# A nanobody on the helical face of a quinoa glutathione transferase

The binder covers a surface built mostly from helices. At its centre lie the target's aromatic residues F28, F31 and F32, with F40 off to one side. Around them are T20, H24 and the acidic E25, then a loop carrying K34 and E35. A second patch, formed by I23, P79, Y83 and Q119, receives the tip of the binder's third loop.

The target is glutathione transferase from *Chenopodium quinoa*; the sequence may be one domain of it.

Target sequence: MANIVVWMEVKAHRFDPIATKLIHELLFTDFFGKEIDNAFVEENEAQLAKVLDVYKARLAMSKYLACKYFTLADLDHMPALQYLMRTKVKQLIDERPHVSAWCKDGLTRLAWEKVWALQEKRLKWLN

The binder is a nanobody, numbered sequentially along the chain rather than by an antibody scheme.

Starting binder sequence: QVQLVESGGGLVQPRGSLRLSCAASGFTFSDASMSWYRQAPGKEREMVSTIYINNGRTNYSDSVKGRFTISRDNAKNTVYLHMNSLKPEDTAVYYCNAKTLFLSPWGQGTQVTVSS

Modelled complex:
């Protein structure tokens, strides 16, 4: 319980602010033919890389963030990770093998695939 | 329940000003990029302005740049469109849109009419 809460707080305070900024800039900003702010993206990619290095160190010692089995602390990341893997940010995850394996494990779970299939239809409708 | 409610439309003279408001509920407002669209009679809906979650970065269509200002108040879950130097061609129904990771809801719209 305590480890799950700790990693959900890490997600909320360190991961989410950066991930949300990147998703909105890379996927949600193509209005009026406007260019992506590359300096903003590079800054947030560098910050995300530092966060992913913390995750890398943890996931080298444990298959999942909070403990040896999949918990809410891992599941909480899947919505943002699904979007990020569709952007150039995917490279930051793929170059960290333990983080990449953790990400693919979560994103390929049957229950998550069902949720994402519904969300993907909504995304295509909105785009 | 997710909801966006626009207000502040009305009849105004050319070169006049209006402030539109869009009150949001049912989602985490601070995680949403907020946009104003408009649709004039017989025309397609067009984007007017967007305010992103990234430190208040904003974008405007060329037709309104310099005349309209978008702003947001996250404490009130509200986005605003300050419209100055209004022209007859600004006459339209103005719609609020939010974009989140899961949903992109629309408001019902508010009519703005600019007539001499």
């Amino acid at each position: 319980m305590a480890n799950i809460v700790v990693w959900m707080e890490v997600k909320a305070h360190r991961f989410d602010p950066i991930a949300t900024k990147l998703i909105h800039e890379l996927l949600f900003t193509d209005f009026f033919g406007k260019e992506i702010d590359n300096a903003f993206v590079e800054e947030n990619e560098a910050q995300l890389a530092k966060v992913l290095d913390v995750y890398k160190a943890r996931l080298a010692m444990s298959k999942y963030l909070a403990c040896k089995y999949f918990t809410l602390a891992d599941l909480d990341h899947m919505p943002a990770l699904q979007y990020l893997m569709r952007t150039k940010v995917k490279q930051l995850i793929d170059e960290r093998p333990h983080v990449s394996a953790w990400c693919k494990d979560g994103l390929t779970r049957l229950a998550w695939e069902k949720v994402w299939a519904l969300q993907e239809k909504r995304l295509k409708w909105l785009n | 329940q997710v909801q966006l409610v626009e207000s502040g439309g009305g009849l105004v003279q050319p070169r006049g000003s209006l402030r539109l408001s869009c009150a949001a509920s049912g989602f985490t407002f601070s995680d949403a990029s907020m946009s104003w669209y408009r649709q004039a009679p017989g025309k397609e809906r067009e984007m007017v302005s967007t305010i992103y979650i990234n430190n208040g970065r904003t974008n405007y269509s060329d037709s309104v740049k310099g005349r309209f200002t978008i702003s947001r108040d996250n404490a009130k879950n509200t986005v605003y469109l300050h419209m100055n130097s209004l022209k007859p061609e600004d006459t339209a129904v103005y719609y609020c849109n939010a974009k989140t990771l899961f949903l992109s809801p629309w408001g019902q719209g508010t009519q703005v009419t600019v007539s001499s």

Structures and outcomes alike are computed by a prediction model, and no experiment has confirmed any of them. Each step changes the parent sequence, meaning the best design so far.

## A to G at 32, Y to F at 52, F to G at 102

In the binder, A32 only grazes the target's H24. Y52 lies against T29 and F31, while F102 rests on P79 and its backbone hydrogen-bonds to Q119. When the three edits are introduced together, predicted binding weakens, and the parent sequence stays. The model finds no reliable placement for the variant. One plausible factor is that glycine at 102 has no side chain to cover P79, but the edits are not separated.

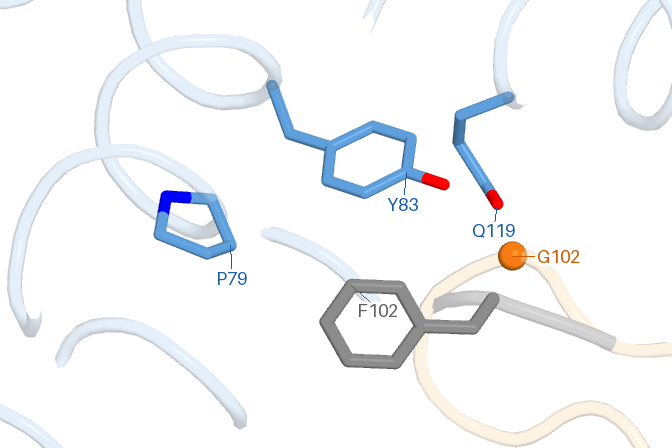
F to G at position 102, with the old side chain gray, the new residue orange and target residues P79, Y83 and Q119 blue; the variant is laid onto the earlier pose. Dashes in these pictures mark polar contacts in a single prediction; the text counts only contacts that most of the models share.

## K to G at 99

Binder K99 lies along the target's F28 and hydrogen-bonds to N127. With glycine here, the binder's predicted hold on the target loosens, and the parent sequence is kept. No trustworthy pose emerges. As the only edit, it carries the whole effect, probably because glycine removes the side chain that made both contacts.

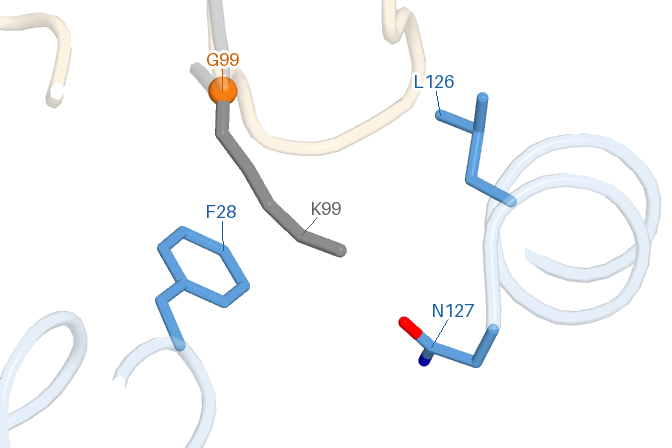
K to G at position 99, laid onto the earlier pose, near target residues F28, L126 and N127.

## S to T at 33, I to W at 53, N to Y at 59

S33 hydrogen-bonds to the target's H24, I53 sits against T20 and H24, and N59 lies on K34. The variant with all three edits is predicted to bind less tightly than the parent sequence, which remains in place. Its pose is uncertain. All three new side chains are larger, so crowding is a possible cause, though no single edit can be blamed.

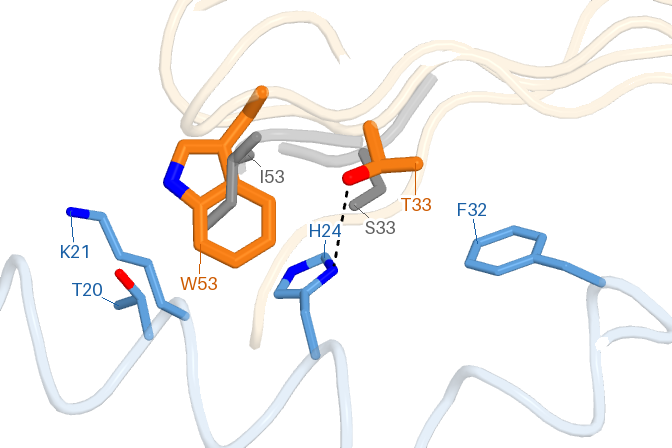
S to T at position 33 and I to W at position 53, near target residues T20, K21, H24 and F32.

## L to N at 101, F to K at 102, L to Y at 103

L101 nestles among the target's I23, F28 and Y83, and its backbone hydrogen-bonds to Y83 and Q119. F102 covers P79, with a backbone hydrogen bond to Q119, and L103 makes only slight contact with Q119 and L126. As long as these edits are present, the binder is predicted to underperform the parent sequence, which stands. The model cannot place the variant dependably. Polar asparagine may suit the greasy pocket around I23 and F28 poorly.

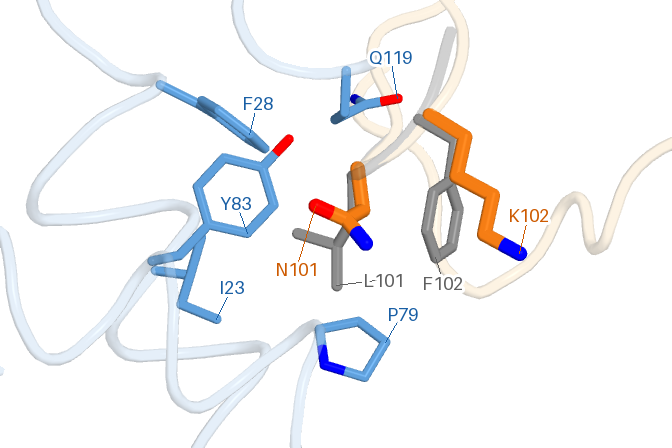
L to N at position 101 and F to K at position 102, laid onto the earlier pose, near target residues I23, F28, P79, Y83 and Q119.

## Y to M at 52, R to H at 57, N to M at 59

Y52 touches the target's T29 and F31, and N59 touches K34. R57 forms a salt bridge with E25, and its side chain also hydrogen-bonds to the backbone of E35. Relative to the parent sequence, the combination is predicted to be detrimental to binding, so it is dropped. Its pose is unresolved. Histidine is usually less charged than arginine, which could weaken the pairing with E25.

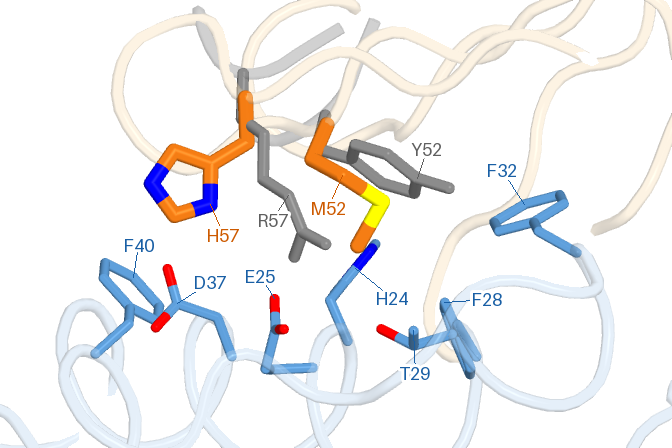
Y to M at position 52 and R to H at position 57, near target residues H24, E25, F28, T29, F32, D37 and F40.

## R to F at 57, F to Y at 102, S to T at 104

The same R57 contacts with E25 and E35 are at stake, along with F102 on P79 and S104 against L126. When these edits enter the parent sequence, predicted binding weakens, and they are not carried forward. The interface can't be modelled with confidence. Phenylalanine has no charge to offer E25, a likely cost, although the other two edits may contribute.

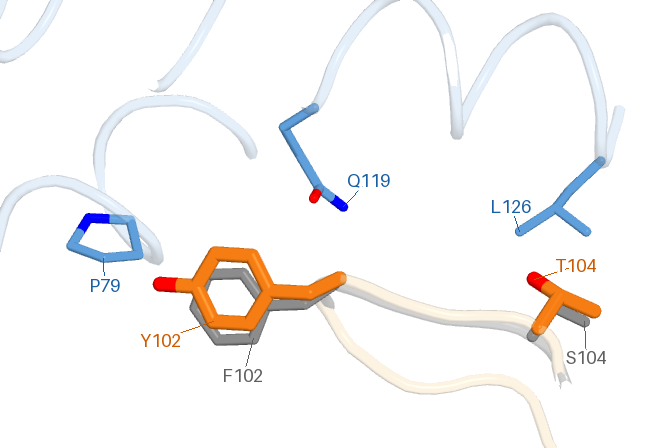
F to Y at position 102 and S to T at position 104, laid onto the earlier pose, near target residues P79, Q119 and L126.

## A to N at 32, T to S at 50, Y to I at 52

A32 brushes H24, T50 has no steady partner on the target, and Y52 covers T29 and F31. With these edits, the modelled hold on the target loosens, and the parent sequence is retained. The pose is again unclear. Isoleucine lacks tyrosine's aromatic ring, which may matter beside F31.

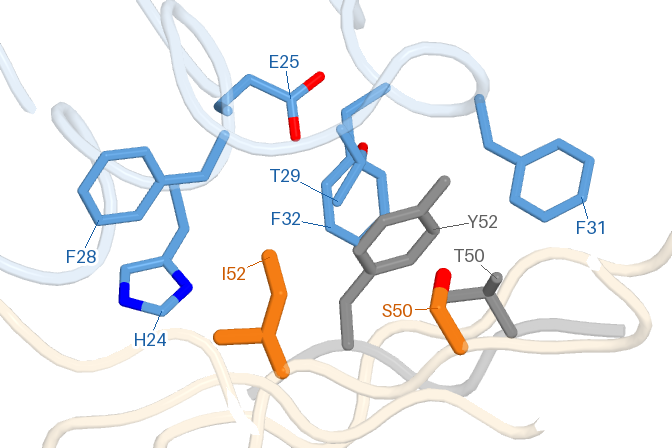
T to S at position 50 and Y to I at position 52, near target residues H24, E25, F28, T29, F31 and F32.

## I to W at 53, N to V at 54, R to E at 57

I53 contacts T20 and H24, N54 contacts F40, and R57 pairs with E25. The variant is predicted to bind less tightly than the parent sequence, which is unchanged. No convincing arrangement appears. Glutamate at 57 would set a negative charge near the target's negative E25, a probable source of repulsion, but the effect belongs to the trio.

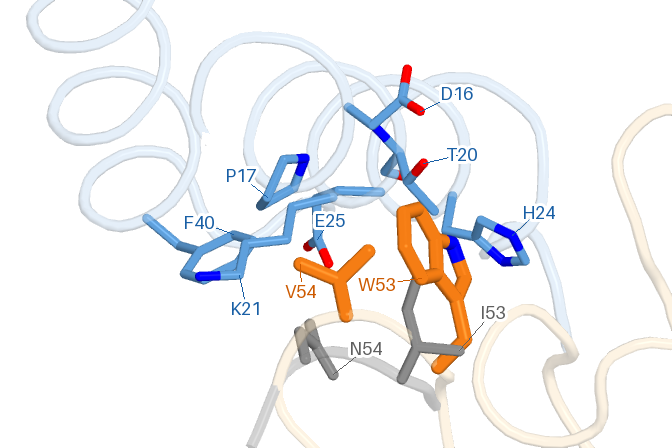
I to W at position 53 and N to V at position 54, laid onto the earlier pose, near target residues D16, P17, T20, K21, H24, E25 and F40.

## T to M at 28, K to M at 99, S to T at 104

T28 has no steady contact with the target. K99 lies on F28 and bonds to N127, and S104 sits against L126. As long as these edits are included, the binder is predicted to outbind the parent sequence, so all three carry forward.

M99 now reaches F28, F31, F32 and L126, while T104 keeps L126 and adds a hydrogen bond to R122. M28 still touches nothing steadily. The greasy, flexible methionine at 99 plausibly suits the phenylalanine cluster better than a charged lysine, though the edits are not tested apart.

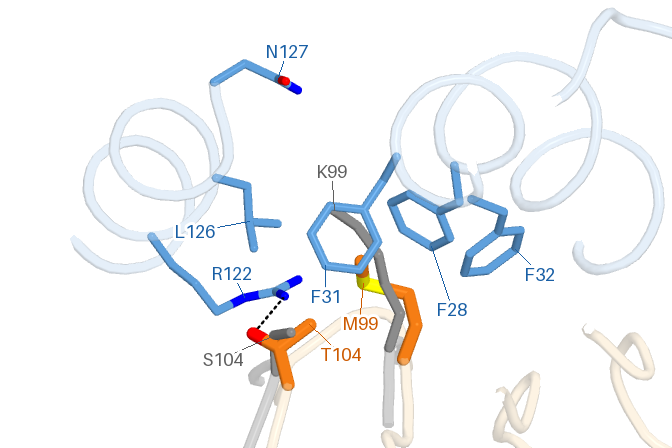
K to M at position 99 and S to T at position 104, near target residues F28, F31, F32, R122, L126 and N127.

## T to F at 50, I to N at 53, M to E at 99

T50 now touches F32, I53 touches T20, K21 and H24, and M99 fills the phenylalanine cluster. Together the edits are predicted to be strongly detrimental to binding, and the parent sequence holds. The variant has no dependable pose. Burying glutamate's charge among F28, F31 and F32 is a likely penalty, with the other edits possibly adding to it.

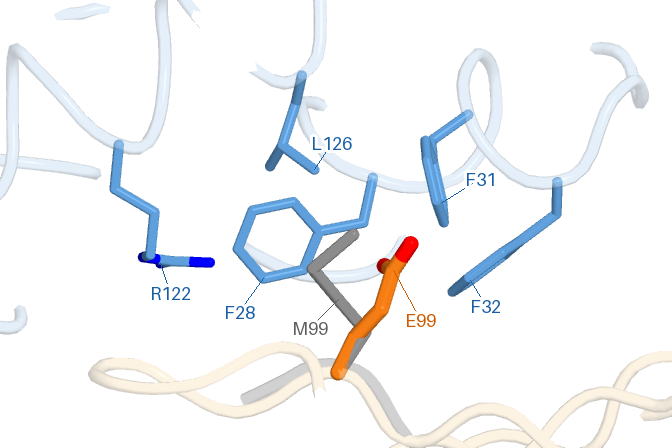
M to E at position 99, laid onto the earlier pose, near target residues F28, F31, F32, R122 and L126.

## T to V at 50, L to M at 101, L to Q at 103

T50 contacts F32. L101 contacts I23, F28 and Y83, with backbone hydrogen bonds to Y83 and R122, and L103 lightly meets R122. When these edits are introduced, predicted binding improves, and all three join the parent sequence.

The binder shifts on the surface. M101 keeps I23, Y83 and both backbone bonds and gains A80, Q103 forms a backbone hydrogen bond to R122, and V50 meets D30. Methionine's flexibility may help 101 fit its pocket, but the shift prevents assigning credit.

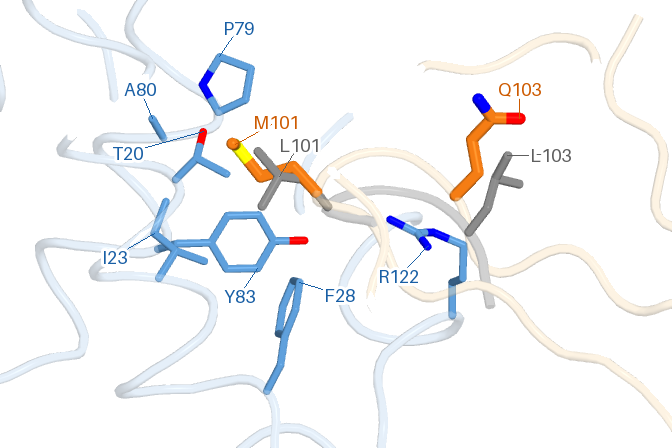
L to M at position 101 and L to Q at position 103, near target residues T20, I23, F28, P79, A80, Y83 and R122.

## Y to W at 52, I to Y at 53, N to A at 59

In the shifted pose, Y52 hydrogen-bonds to D30 and lies on K34, I53 touches T20 and H24, and N59 hydrogen-bonds to D30 and meets F32. With these edits, the predicted hold loosens greatly, and none is kept. The pose is lost. Alanine at 59 cannot make the side-chain hydrogen bond to D30, which may be part of the cost.

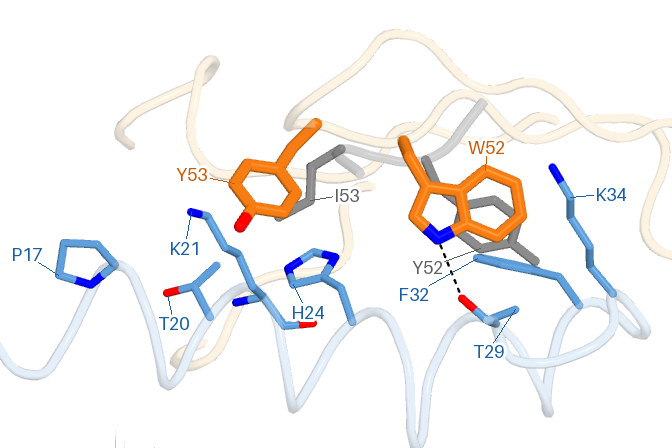
Y to W at position 52 and I to Y at position 53, near target residues P17, T20, K21, H24, T29, F32 and K34.

## N to Y at 54

N54 hydrogen-bonds to E25 and to the backbone of K21, and it touches F40. The variant with tyrosine is predicted to bind more tightly than the parent sequence, and it becomes the new parent.

Y54 retains the hydrogen bond to E25 and spreads over K21, E25 and F40. Elsewhere, Y52 regains H24 and a hydrogen bond to T29. The gain belongs to this edit alone, and the larger aromatic side chain probably explains it by covering more of the target.

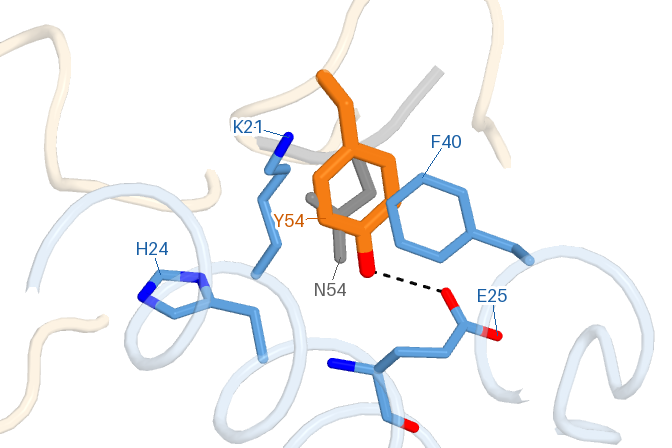
N to Y at position 54, near target residues K21, H24, E25 and F40.

## Y to D at 52

Y52 now contacts H24, T29 and F32, with a hydrogen bond to T29. As long as aspartate replaces it, the binder is predicted to fall far behind the parent sequence, which remains. No secure pose is found. This edit also stands alone, and the likely reason is that small, charged aspartate cannot replace the aromatic contact with F32.

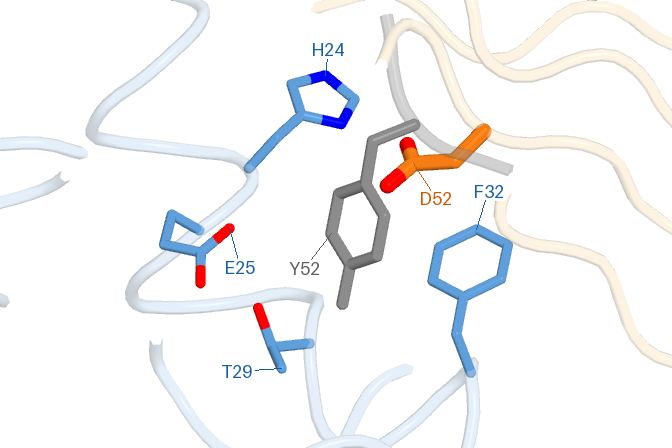
Y to D at position 52, near target residues H24, E25, T29 and F32.

## V to T at 50, N to Q at 59, T to S at 104

V50 rests on F32, N59 on K34, and T104 only skims L123 and W125. The trio is predicted to be strongly detrimental to binding, so the parent sequence stays. Yet T50 still meets F32, S104 is little changed, and Q59 even adds F32 and a hydrogen bond to its backbone. Y52 loses H24, and Y60 loses its backbone hydrogen bond to K34. These contacts do not clearly account for so large a drop.

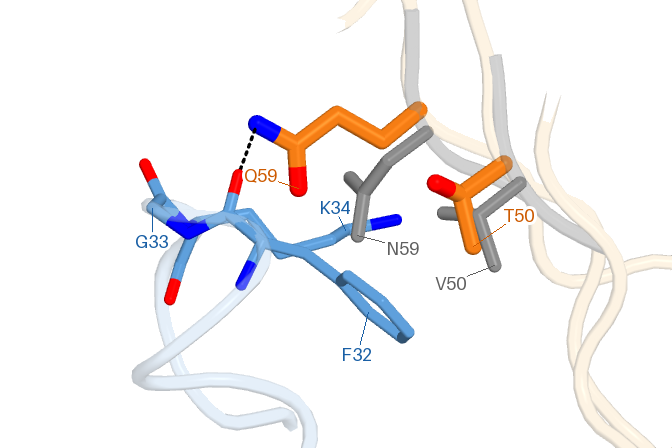
V to T at position 50 and N to Q at position 59, near target residues F32, G33 and K34.

## Y to L at 52, Y to R at 54, T to D at 100

Y52 holds H24, T29 and F32, Y54 holds K21, E25 and F40, and T100 lightly meets F28 and W125. When all three edits are introduced, predicted binding weakens greatly, and they are discarded. The model settles on no clear pose. Leucine cannot make tyrosine's side-chain hydrogen bond to T29, one likely loss among several.

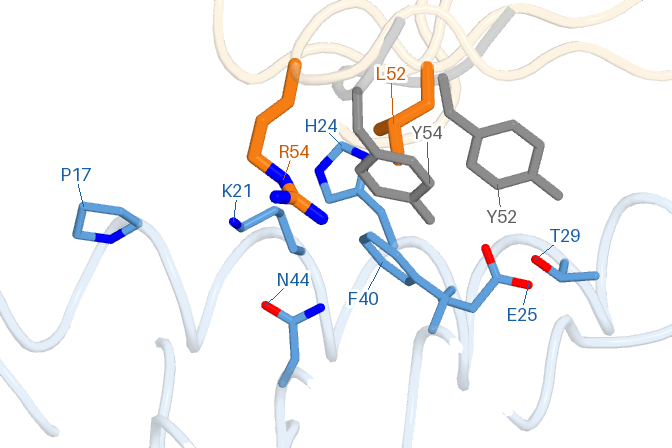
Y to L at position 52 and Y to R at position 54, laid onto the earlier pose, near target residues P17, K21, H24, E25, T29, F40 and N44.

## D to Y at 31, F to L at 102, Q to L at 103

D31 grazes H24, F102 covers P79 with a backbone hydrogen bond to Q119, and Q103 brushes Q119 and L123. With these edits, the predicted hold loosens greatly, and the parent sequence is kept. Y31 gains T20 and a backbone hydrogen bond to H24, and L102 still covers P79, but its backbone now bonds to R122. The binder shifts, and Y52 loses H24 and its hydrogen bond to T29. That loss may outweigh the local gains.

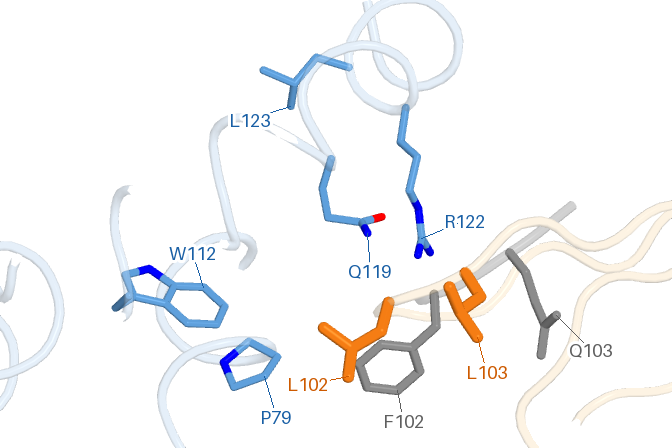
F to L at position 102 and Q to L at position 103, near target residues P79, W112, Q119, R122 and L123.

## The final design

The best design overall is the parent sequence set by N to Y at 54. It also carries M28, V50, M99, M101, Q103 and T104, and it is predicted to bind far better than the start, with moderate confidence in its interface.

Final binder sequence: QVQLVESGGGLVQPRGSLRLSCAASGFMFSDASMSWYRQAPGKEREMVSVIYIYNGRTNYSDSVKGRFTISRDNAKNTVYLHMNSLKPEDTAVYYCNAMTMFQTPWGQGTQVTVSS

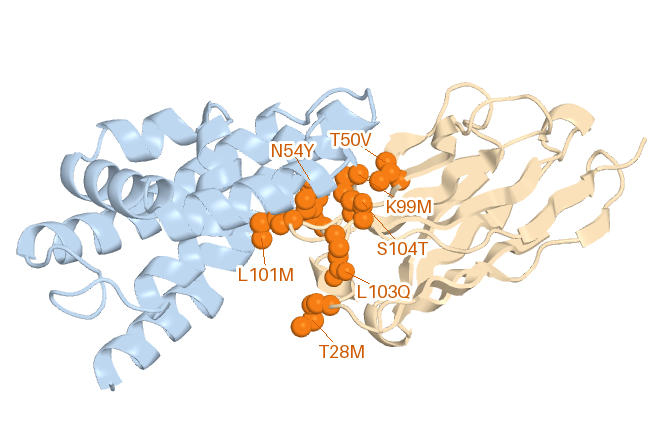
The whole final complex, with the target pale blue, the binder pale orange and the side chains that differ from the start shown as orange spheres.

## What this target wants from a binder

The predictions favor a greasy, flexible side chain at 99, facing F28, F31 and F32. Glycine alone loses there, and glutamate fares badly in company. Position 101 appears to want a nonpolar residue for the I23 and Y83 pocket: methionine appears in a winning set, asparagine in a losing one.

Tyrosine is favored at 54, where it spans K21, E25 and F40, and at 52, where every replacement tried loses. Only aspartate was tested alone at 52, so the verdict on the others is less certain. Arginine at 57 suits acidic E25, and sets containing histidine, phenylalanine or glutamate there all lose. Phenylalanine at 102, isoleucine at 53 and asparagine at 59 are also best left alone, though their replacements were always tested in groups.

Valine at 50 and threonine at 104 belong to winning sets, but their own shares are unknown. Above all, the predictions advise against putting charge into the phenylalanine cluster or giving up the aromatic contacts of 52 and 54.